Student: The target is a DUF3786 domain-containing protein from Clostridia.

Target sequence: MLKEISEKEFEDKVNIRFKNINEGFFRFNNKILKVNEECEEKNMISFMEQAFDLNGEDNAYVDFYYNYIDDEAKEKFEKLLCQEDKEFLENFKNQCNDKGVYYRLSKDSIPFITRLNINEVLFCTIYFTKKPMTIWGNYNKKFPIFYDSEKVLELYDIIAKNNKLIIEQN

Starting minibinder: MIKEILKKDDNPEEILSKFASNLPEIAIKMSRKEIKEVLEALSPEKRKLFLKALDTAGTGASQVLFWKLEGKYKKEKKKKKK

Predicted complex (target, then binder):
């Protein structure tokens, strides 16, 4: 389950962060994580679960802006979810206050967050901090990824290849 | 809020960057009505740059603002008649 953290804690724990994607491109090494059409959701979920395991639960964060969707749009948002994700969202709403943006990522939340990104329902940026990599939600299943070390990128490239994903030049 | 972000002599790249950098705060603090009123008061050029920032950011904040501006969902209109 997603666990809310303050903006202060997020800023203290996450180094590869920015509010403007162009700032990201100028400040950090970057590439594109490309998702193939076949079994794309399954492959992306598996990639994200392996990336999570590489980092550990105390070293993974996400932004999730659900609380700032107005009530009418929340109804439409919920209609876009599969049943598993509707149940996850109901538990989230019962557990968390209505003002959070930043959360500690948990392994059980990965399918939910990944489906939001893949299906372009609500983009969520994922921040890994032990092997630092930030994965930016984006259109057309081409996700900008940001990192500070080529050795770190090599770890994610292995995980991507094992899951039939491609990391390519932007 | 949106107007306060800009300086009079900002060039188009500076305007785009400032809009993009402030999308999270705009998404959190401004209602649908407030955003529409400010956008209508902007020059056509600045309005175009704001909408371009929404298209290029690709963040959850951008999508919250698209939902508020009905970019992906239709606007609720006040019914007339009777």
């Amino acid at each position: 389950m997603l666990k809310e953290i303050s903006e202060k804690e997020f800023e203290d724990k996450v180094n590869i962060r920015f509010k403007n994607i162009n700032e990201g491109f100028f400040r950090f090494n970057n590439k594109i994580l490309k998702v193939n059409e076949e079994c794309e959701e399954k492959n992306m979920i598996s990639f994200m679960e392996q990336a999570f395991d590489l980092n550990g639960e105390d070293n993974a964060y996400v932004d999730f802006y659900y609380n700032y969707i107005d009530d009418e749009a929340k109804e439409k948002f919920e209609k876009l979810l599969c049943q598993e994700d509707k149940e996850f969202l109901e538990n989230f709403k019962n557990q968390c206050n209505d003002k959070g943006v930043y959360y500690r990522l948990s392994k059980d939340s990965i399918p939910f967050i990944t489906r939001l990104n893949i299906n372009e329902v609500l983009f969520c940026t994922i921040y890994f901090t032990k092997k630092p990599m930030t994965i930016w939600g984006n259109y057309n299943k081409k996700f900008p990824i940001f990192y500070d070390s080529e050795k770190v990128l090599e770890l994610y490239d292995i995980i991507a290849k094992n899951n039939k994903l491609i990391i390519e030049q932007n | 809020m949106i107007k306060e972000i800009l300086k009079k002599d900002d060039n188009p790249e500076e305007i785009l960057s400032k809009f993009a950098s402030n999308l999270p705060e705009i998404a959190i603090k401004m209602s649908r009505k407030e955003i529409k009123e400010v956008l209508e008061a902007l020059s056509p050029e600045k309005r175009k740059l704001f909408l371009k920032a929404l298209d290029t950011a690709g963040t959850g904040a951008s999508q919250v603002l698209f939902w508020k501006l009905e970019g992906k969902y239709k606007k609720e209109k006040k019914k007339k008649k009777k």

Tutor: Every structure and binding effect here is computed, not measured.

Student: Take T to V at position 56, in the binder's third helix. The starting design has no reliable pose, so T56 has no known partner. Would the predicted complex be more or less stable?

Tutor: About equally stable, so the starting design stays. V56 only grazes the target's I21, and replacing a hydroxyl with a methyl seems to add little.

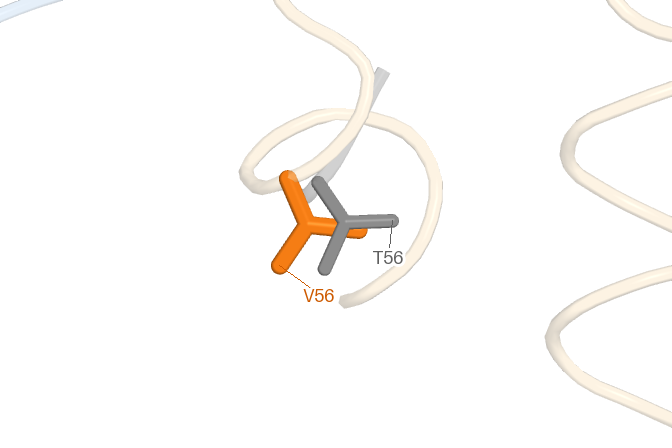
T to V at position 56, with no target residue close enough to draw; close-ups show old side chains gray, new ones orange and target residues blue. Each close-up shows one of several predicted models, with close polar atoms joined by dashes; the text follows the consensus of the predictions, so the two can differ.

Student: Do A to W at position 57, in a loop, and A to G at position 61, in the fourth helix, reduce predicted affinity? Neither alanine has a known contact.

Tutor: Yes, they reduce it, and the pose stays uncertain. Tryptophan may be too bulky, or glycine may loosen the helix, but their effects can't be separated.

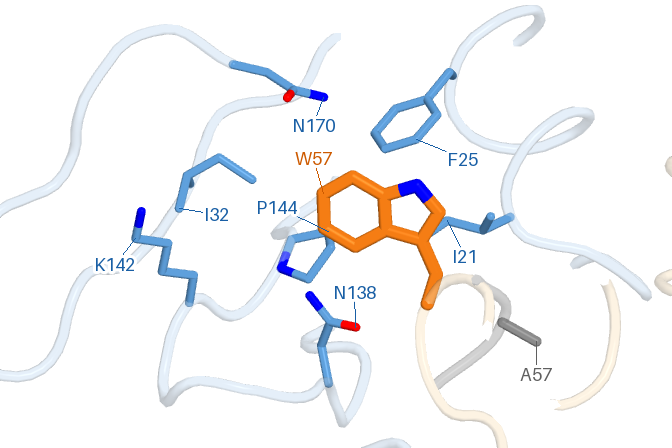
A to W at position 57, with the old binder laid onto the new pose, near target residues including I21, F25 and N138.

Student: Consider G to H at position 58, a loop residue with no known partner. Does it raise, lower or preserve predicted binding?

Tutor: It roughly preserves it, and the starting design remains the best design so far. The imidazole ring brings no dependable pose.

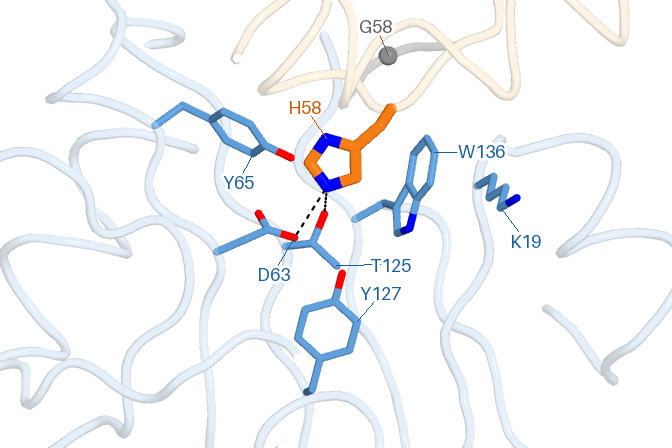
G to H at position 58, with the old binder laid onto the new pose, near target residues including K19, Y65 and W136.

Student: Do A to R at position 61 and E to D at position 76, in the fifth helix, leave predicted affinity intact? Neither original residue has an established contact.

Tutor: No, it drops, with the placement still unresolved. Arginine adds bulk and charge, and aspartate suits helices less than glutamate does, so either might contribute.

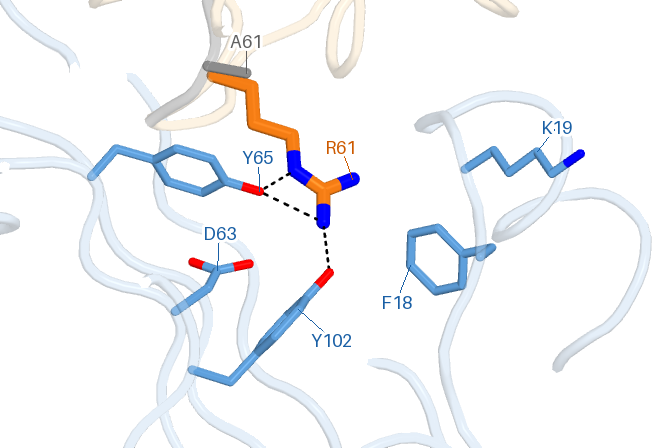
A to R at position 61, with target residues including K19, D63 and Y65.

Student: Which direction does predicted affinity move with just A to E at position 61, from the same unplaced alanine?

Tutor: Downward. There is no trustworthy pose to explain it, but this mutation stands alone, so the site may prefer something small and uncharged.

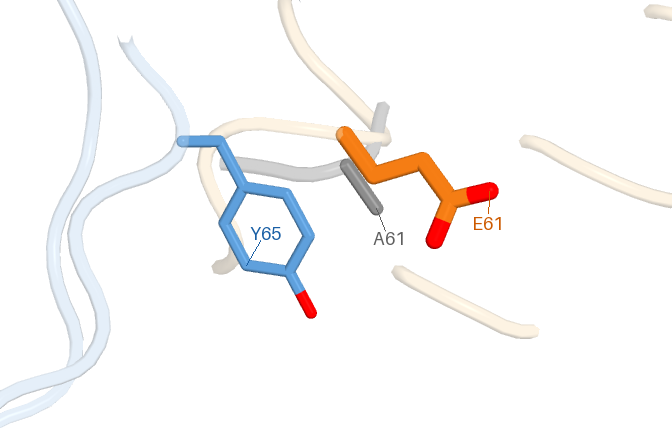
A to E at position 61, with the target's Y65.

Student: Does V to E at position 64 impair predicted binding? That valine is in the fourth helix, also without a known partner.

Tutor: Yes, it is impaired, and the pose remains unclear. If this side of the helix faces the target, burying a carboxylate in place of a hydrophobic group would be costly.

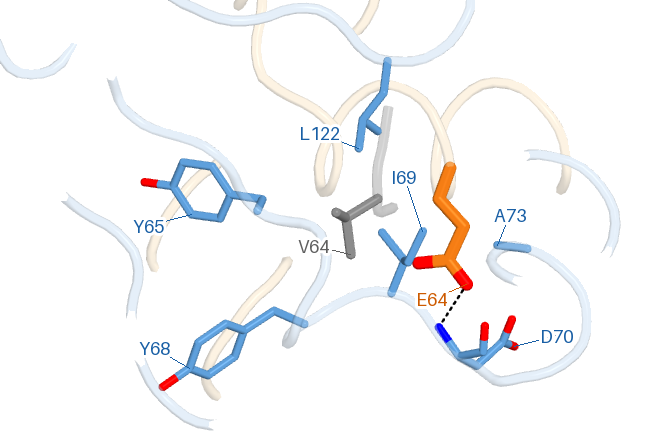
V to E at position 64, with target residues including Y65, Y68 and L122.

Student: If S to L at position 21, in the first helix, and G to V at position 58 went in, would the modelled complex be more or less stable? Neither has a defined contact beforehand.

Tutor: Less stable. The added hydrophobic surface doesn't settle the binder anywhere, and the loss can't be assigned to either mutation.

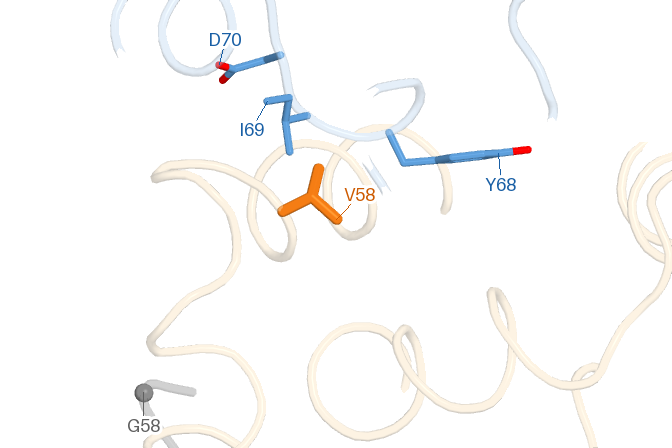
G to V at position 58, with the old binder laid onto the new pose, near the target's Y68, I69 and D70.

Student: In the first helix, again with no known contacts, take A to L at position 20, A to I at position 27 and I to L at position 28. Do they reduce predicted affinity?

Tutor: Yes, they reduce it. Larger side chains might crowd the binder's own packing, though without a credible pose that is a guess.

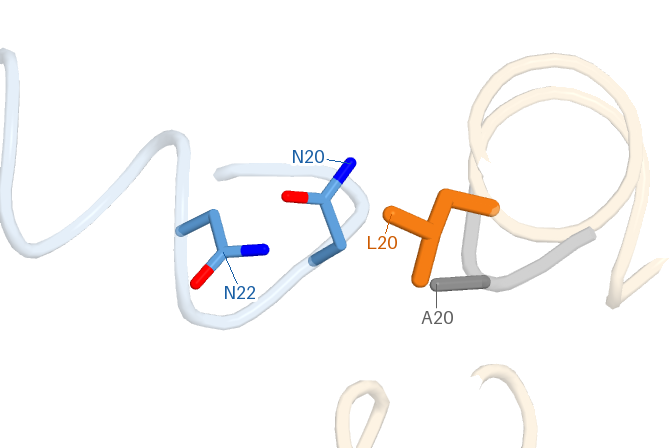
A to L at position 20, with the target's N20 and N22.

Student: Consider G to P at position 58, replacing that unplaced loop glycine. Does it raise, lower or preserve predicted binding?

Tutor: It raises it, making this the best design so far. The binder now has a defined pose, with P58 against the target's F123, N138 and Y139. Proline probably stiffens the loop while offering a compact nonpolar ring to the aromatic residues. Histidine couldn't restrain the backbone that way.

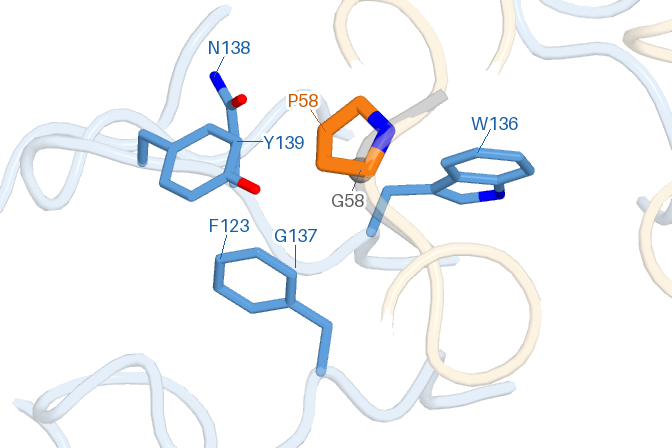
G to P at position 58, with target residues including F123, N138 and Y139.

Student: The binder's I28 now rests on the target's Y65, Y68 and V101, while D55, in the third helix, brushes the target's Y139. Do I to V at position 28 and D to F at position 55 leave predicted affinity intact?

Tutor: No, it actually increases greatly, and both mutations carry forward. V28 keeps the tyrosines but lets go of V101, and F55 still only skims Y139. Elsewhere, the binder's P58 reaches the target's W136, and its Q63 hydrogen-bonds to the backbone of the target's V121. A shorter side chain or the removal of a charge may let the binder seat better, but neither is tested alone.

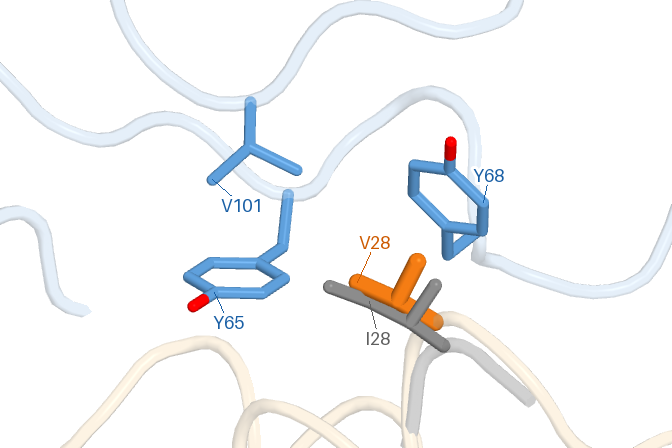
I to V at position 28, with the target's Y65, Y68 and V101.

Student: R32, in the binder's second helix, forms a salt bridge with the target's D70. Q63, in the fourth, hydrogen-bonds to the target backbone at E120, V121 and F123, and lies against L122 and F123. Which direction does predicted affinity move with R to H at position 32 and Q to K at position 63?

Tutor: Sharply downward, and the pose is no longer reliable. Histidine is shorter than arginine and mostly neutral, while lysine can't both donate and accept hydrogen bonds as glutamine does. Either loss could matter.

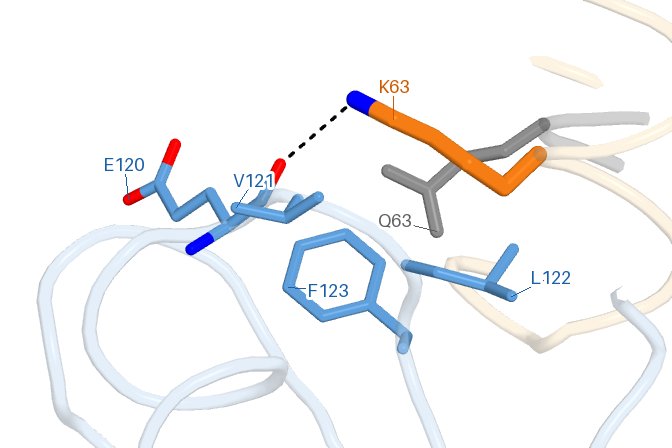
Q to K at position 63, with the target's E120, V121, L122 and F123.

Student: The binder's S21 hydrogen-bonds to the target's N20. Does S to D at position 21 impair predicted binding?

Tutor: Yes, severely. D21 keeps that bond but sits close to the target's E23, and repulsion between the acids is a likely cause. The binder also loses the backbone hydrogen bond between its S17 and the target's N20, and Q63's bond to the target's V121.

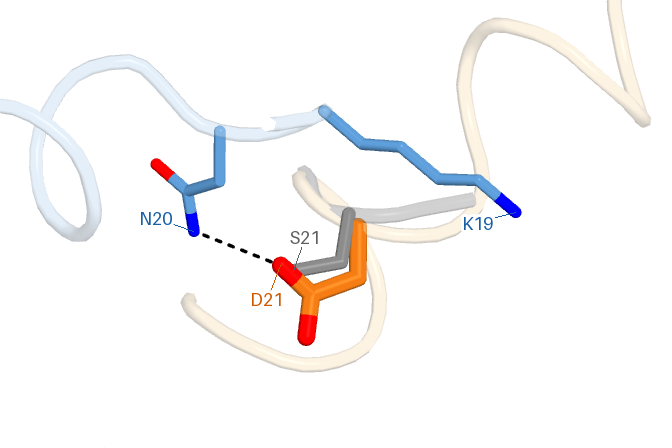
S to D at position 21, with the target's K19 and N20.

Student: The binder's V28 contacts the target's Y65 and Y68, and its A61 also meets Y65. With V to R at position 28 and A to K at position 61, would the predicted complex be more or less stable?

Tutor: Much less stable, with no dependable pose. Long, charged side chains probably fit poorly where small nonpolar ones sat against the rings. Their shares are unknown, although glutamate alone at 61 was also unfavorable.

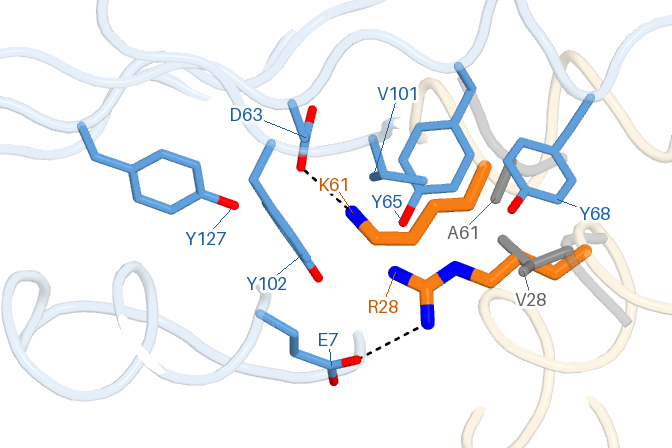
V to R at position 28 and A to K at position 61, with target residues including Y65, Y68 and V101.

Student: The binder's T56 makes no lasting contact with the target. Does T to L at position 56 reduce predicted affinity?

Tutor: Yes, by a lot. L56 just brushes the target's I21 and N22, and the binder's Q63 loses its bond to the target's V121 backbone. The leucine may nudge the binder out of position, but these contacts hardly explain so large a drop.

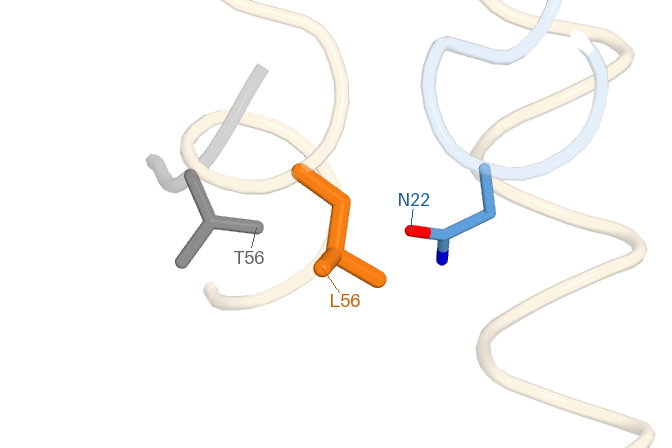
T to L at position 56, with the target's N22.

Student: Consider N to A at position 22, T to L at position 56 and T to P at position 59. The binder's N22, in the first helix, and T56 have no persistent partners, while T59, starting the fourth helix, touches the target's W136. Does this variant raise, lower or preserve predicted binding?

Tutor: It raises it, and becomes the best design so far. P59 nestles against the target's F123, W136 and G137, L56 forms a backbone-to-backbone hydrogen bond with the target's I21, and A22 stays uninvolved. The binder's A20 now meets the target's N20, and its P24 and P58 meet K19. In exchange, S17 and S21 lose their bonds to N20, and P58 leaves F123.

Proline suits the start of a helix and may reposition the neighboring residues, but the gain belongs to the combination. The same leucine was unfavorable alone, so context matters.

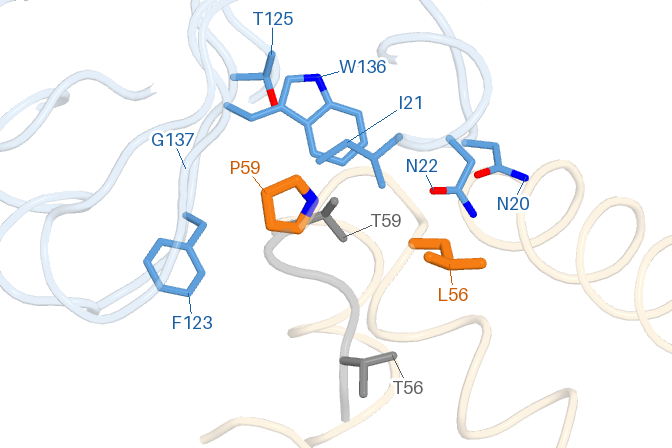
T to P at position 59 and T to L at position 56, with target residues including I21, F123, W136 and G137.

Student: The binder's V28 still lies against the target's Y65 and Y68. Does V to A at position 28 leave predicted affinity intact?

Tutor: No, it drops. A28 reaches only Y68. The binder's R32 loses its salt bridge, P24 leaves the target's K19, and P58 leaves W136. New contacts from the binder's Q63 to the target's E120 backbone, W67 to F77 and K68 to D70 don't compensate. Alanine is probably too small to span both tyrosines, letting the binder shift.

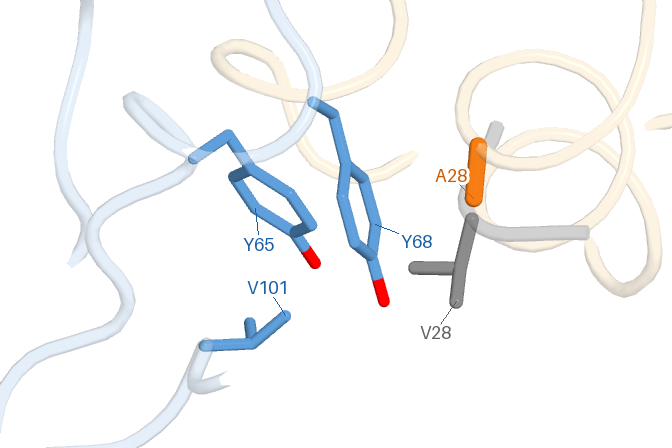
V to A at position 28, with the target's Y65, Y68 and V101.

Student: The binder's L56 has its backbone bond to the target's I21, A57 grazes the target's K19 and W136, and W67, in the fourth helix, covers the target's I69 and A73. Which direction does predicted affinity move with L to Q at position 56, A to I at position 57 and W to F at position 67?

Tutor: Downward. Q56 keeps the backbone bond and adds a hydrogen bond to the target's N22, while I57 and F67 keep their predecessors' partners. The binder's P24 loses the target's K19. The smaller ring at 67 may bury less surface, but the contacts don't single out a cause.

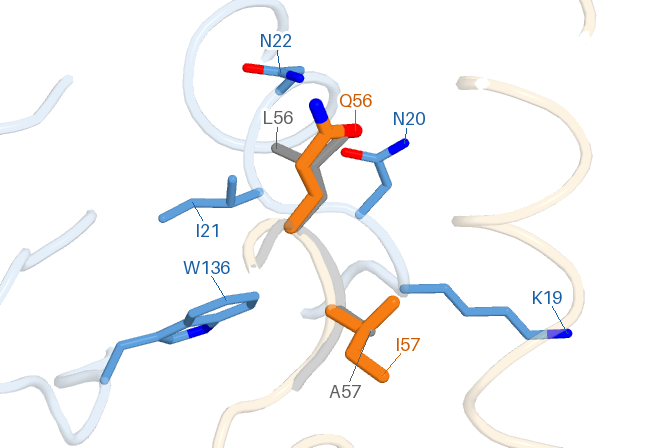
L to Q at position 56 and A to I at position 57, with target residues including K19, I21, N22 and W136.

Student: The binder's A57 lightly touches the target's K19 and W136, P58 sits firmly against both, and Q63 lies on the target's L122 and F123, bonding to the F123 backbone. Do A to L at position 57, P to A at position 58 and Q to H at position 63 impair predicted binding?

Tutor: Yes, badly, and the binder no longer has a clear placement. Losing proline probably loosens the loop, histidine may miss glutamine's backbone bond, and leucine adds bulk. Any of these could contribute.

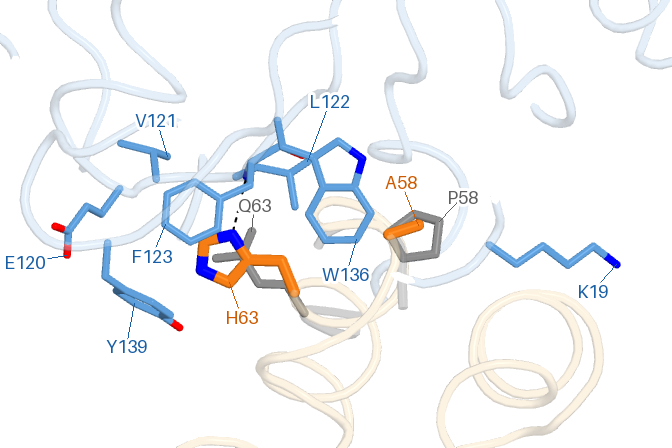
Q to H at position 63 and P to A at position 58, with target residues including K19, L122, F123 and W136.

Student: Which design is best overall?

Tutor: The one carrying A22, V28, F55, L56, P58 and P59. It has a confidently modelled interface and is predicted to bind far better than the start.

Final sequence: MIKEILKKDDNPEEILSKFASALPEIAVKMSRKEIKEVLEALSPEKRKLFLKALFLAPPGASQVLFWKLEGKYKKEKKKKKK

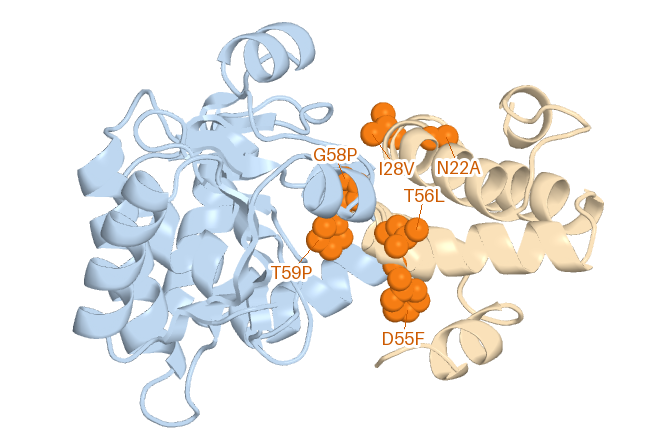
The whole final complex, with the target pale blue, the binder pale orange and side chains that differ from the start as orange spheres.

Student: What does this target want from a binder?

Tutor: The predictions favor compact nonpolar side chains against its aromatic residues. Binder prolines at 58 and 59 meet the target's W136, with P58 also on K19 and P59 on F123 and G137. The binder's V28, A61 and V64 cover the target's Y65, with both valines reaching Y68, and the large ring of W67 lies over I69 and A73.

Polar contacts complete the modelled interface: glutamine at binder position 63 bonds to the target's F123 backbone, the backbone at 56 pairs with I21, and the binder's R32 and E70 form salt bridges with the target's D70 and K76. The binder's small A20 and P24 rest on the target's N20 and K19.

The predictions disfavor acids at binder positions 21, 61 and 64, shrinking 28 to alanine, and leucine at 56 without its accompanying mutations. Long basic residues at 28 and 61, bulk at 57 and replacements for R32 or Q63 also look risky, though those appear only in combined variants.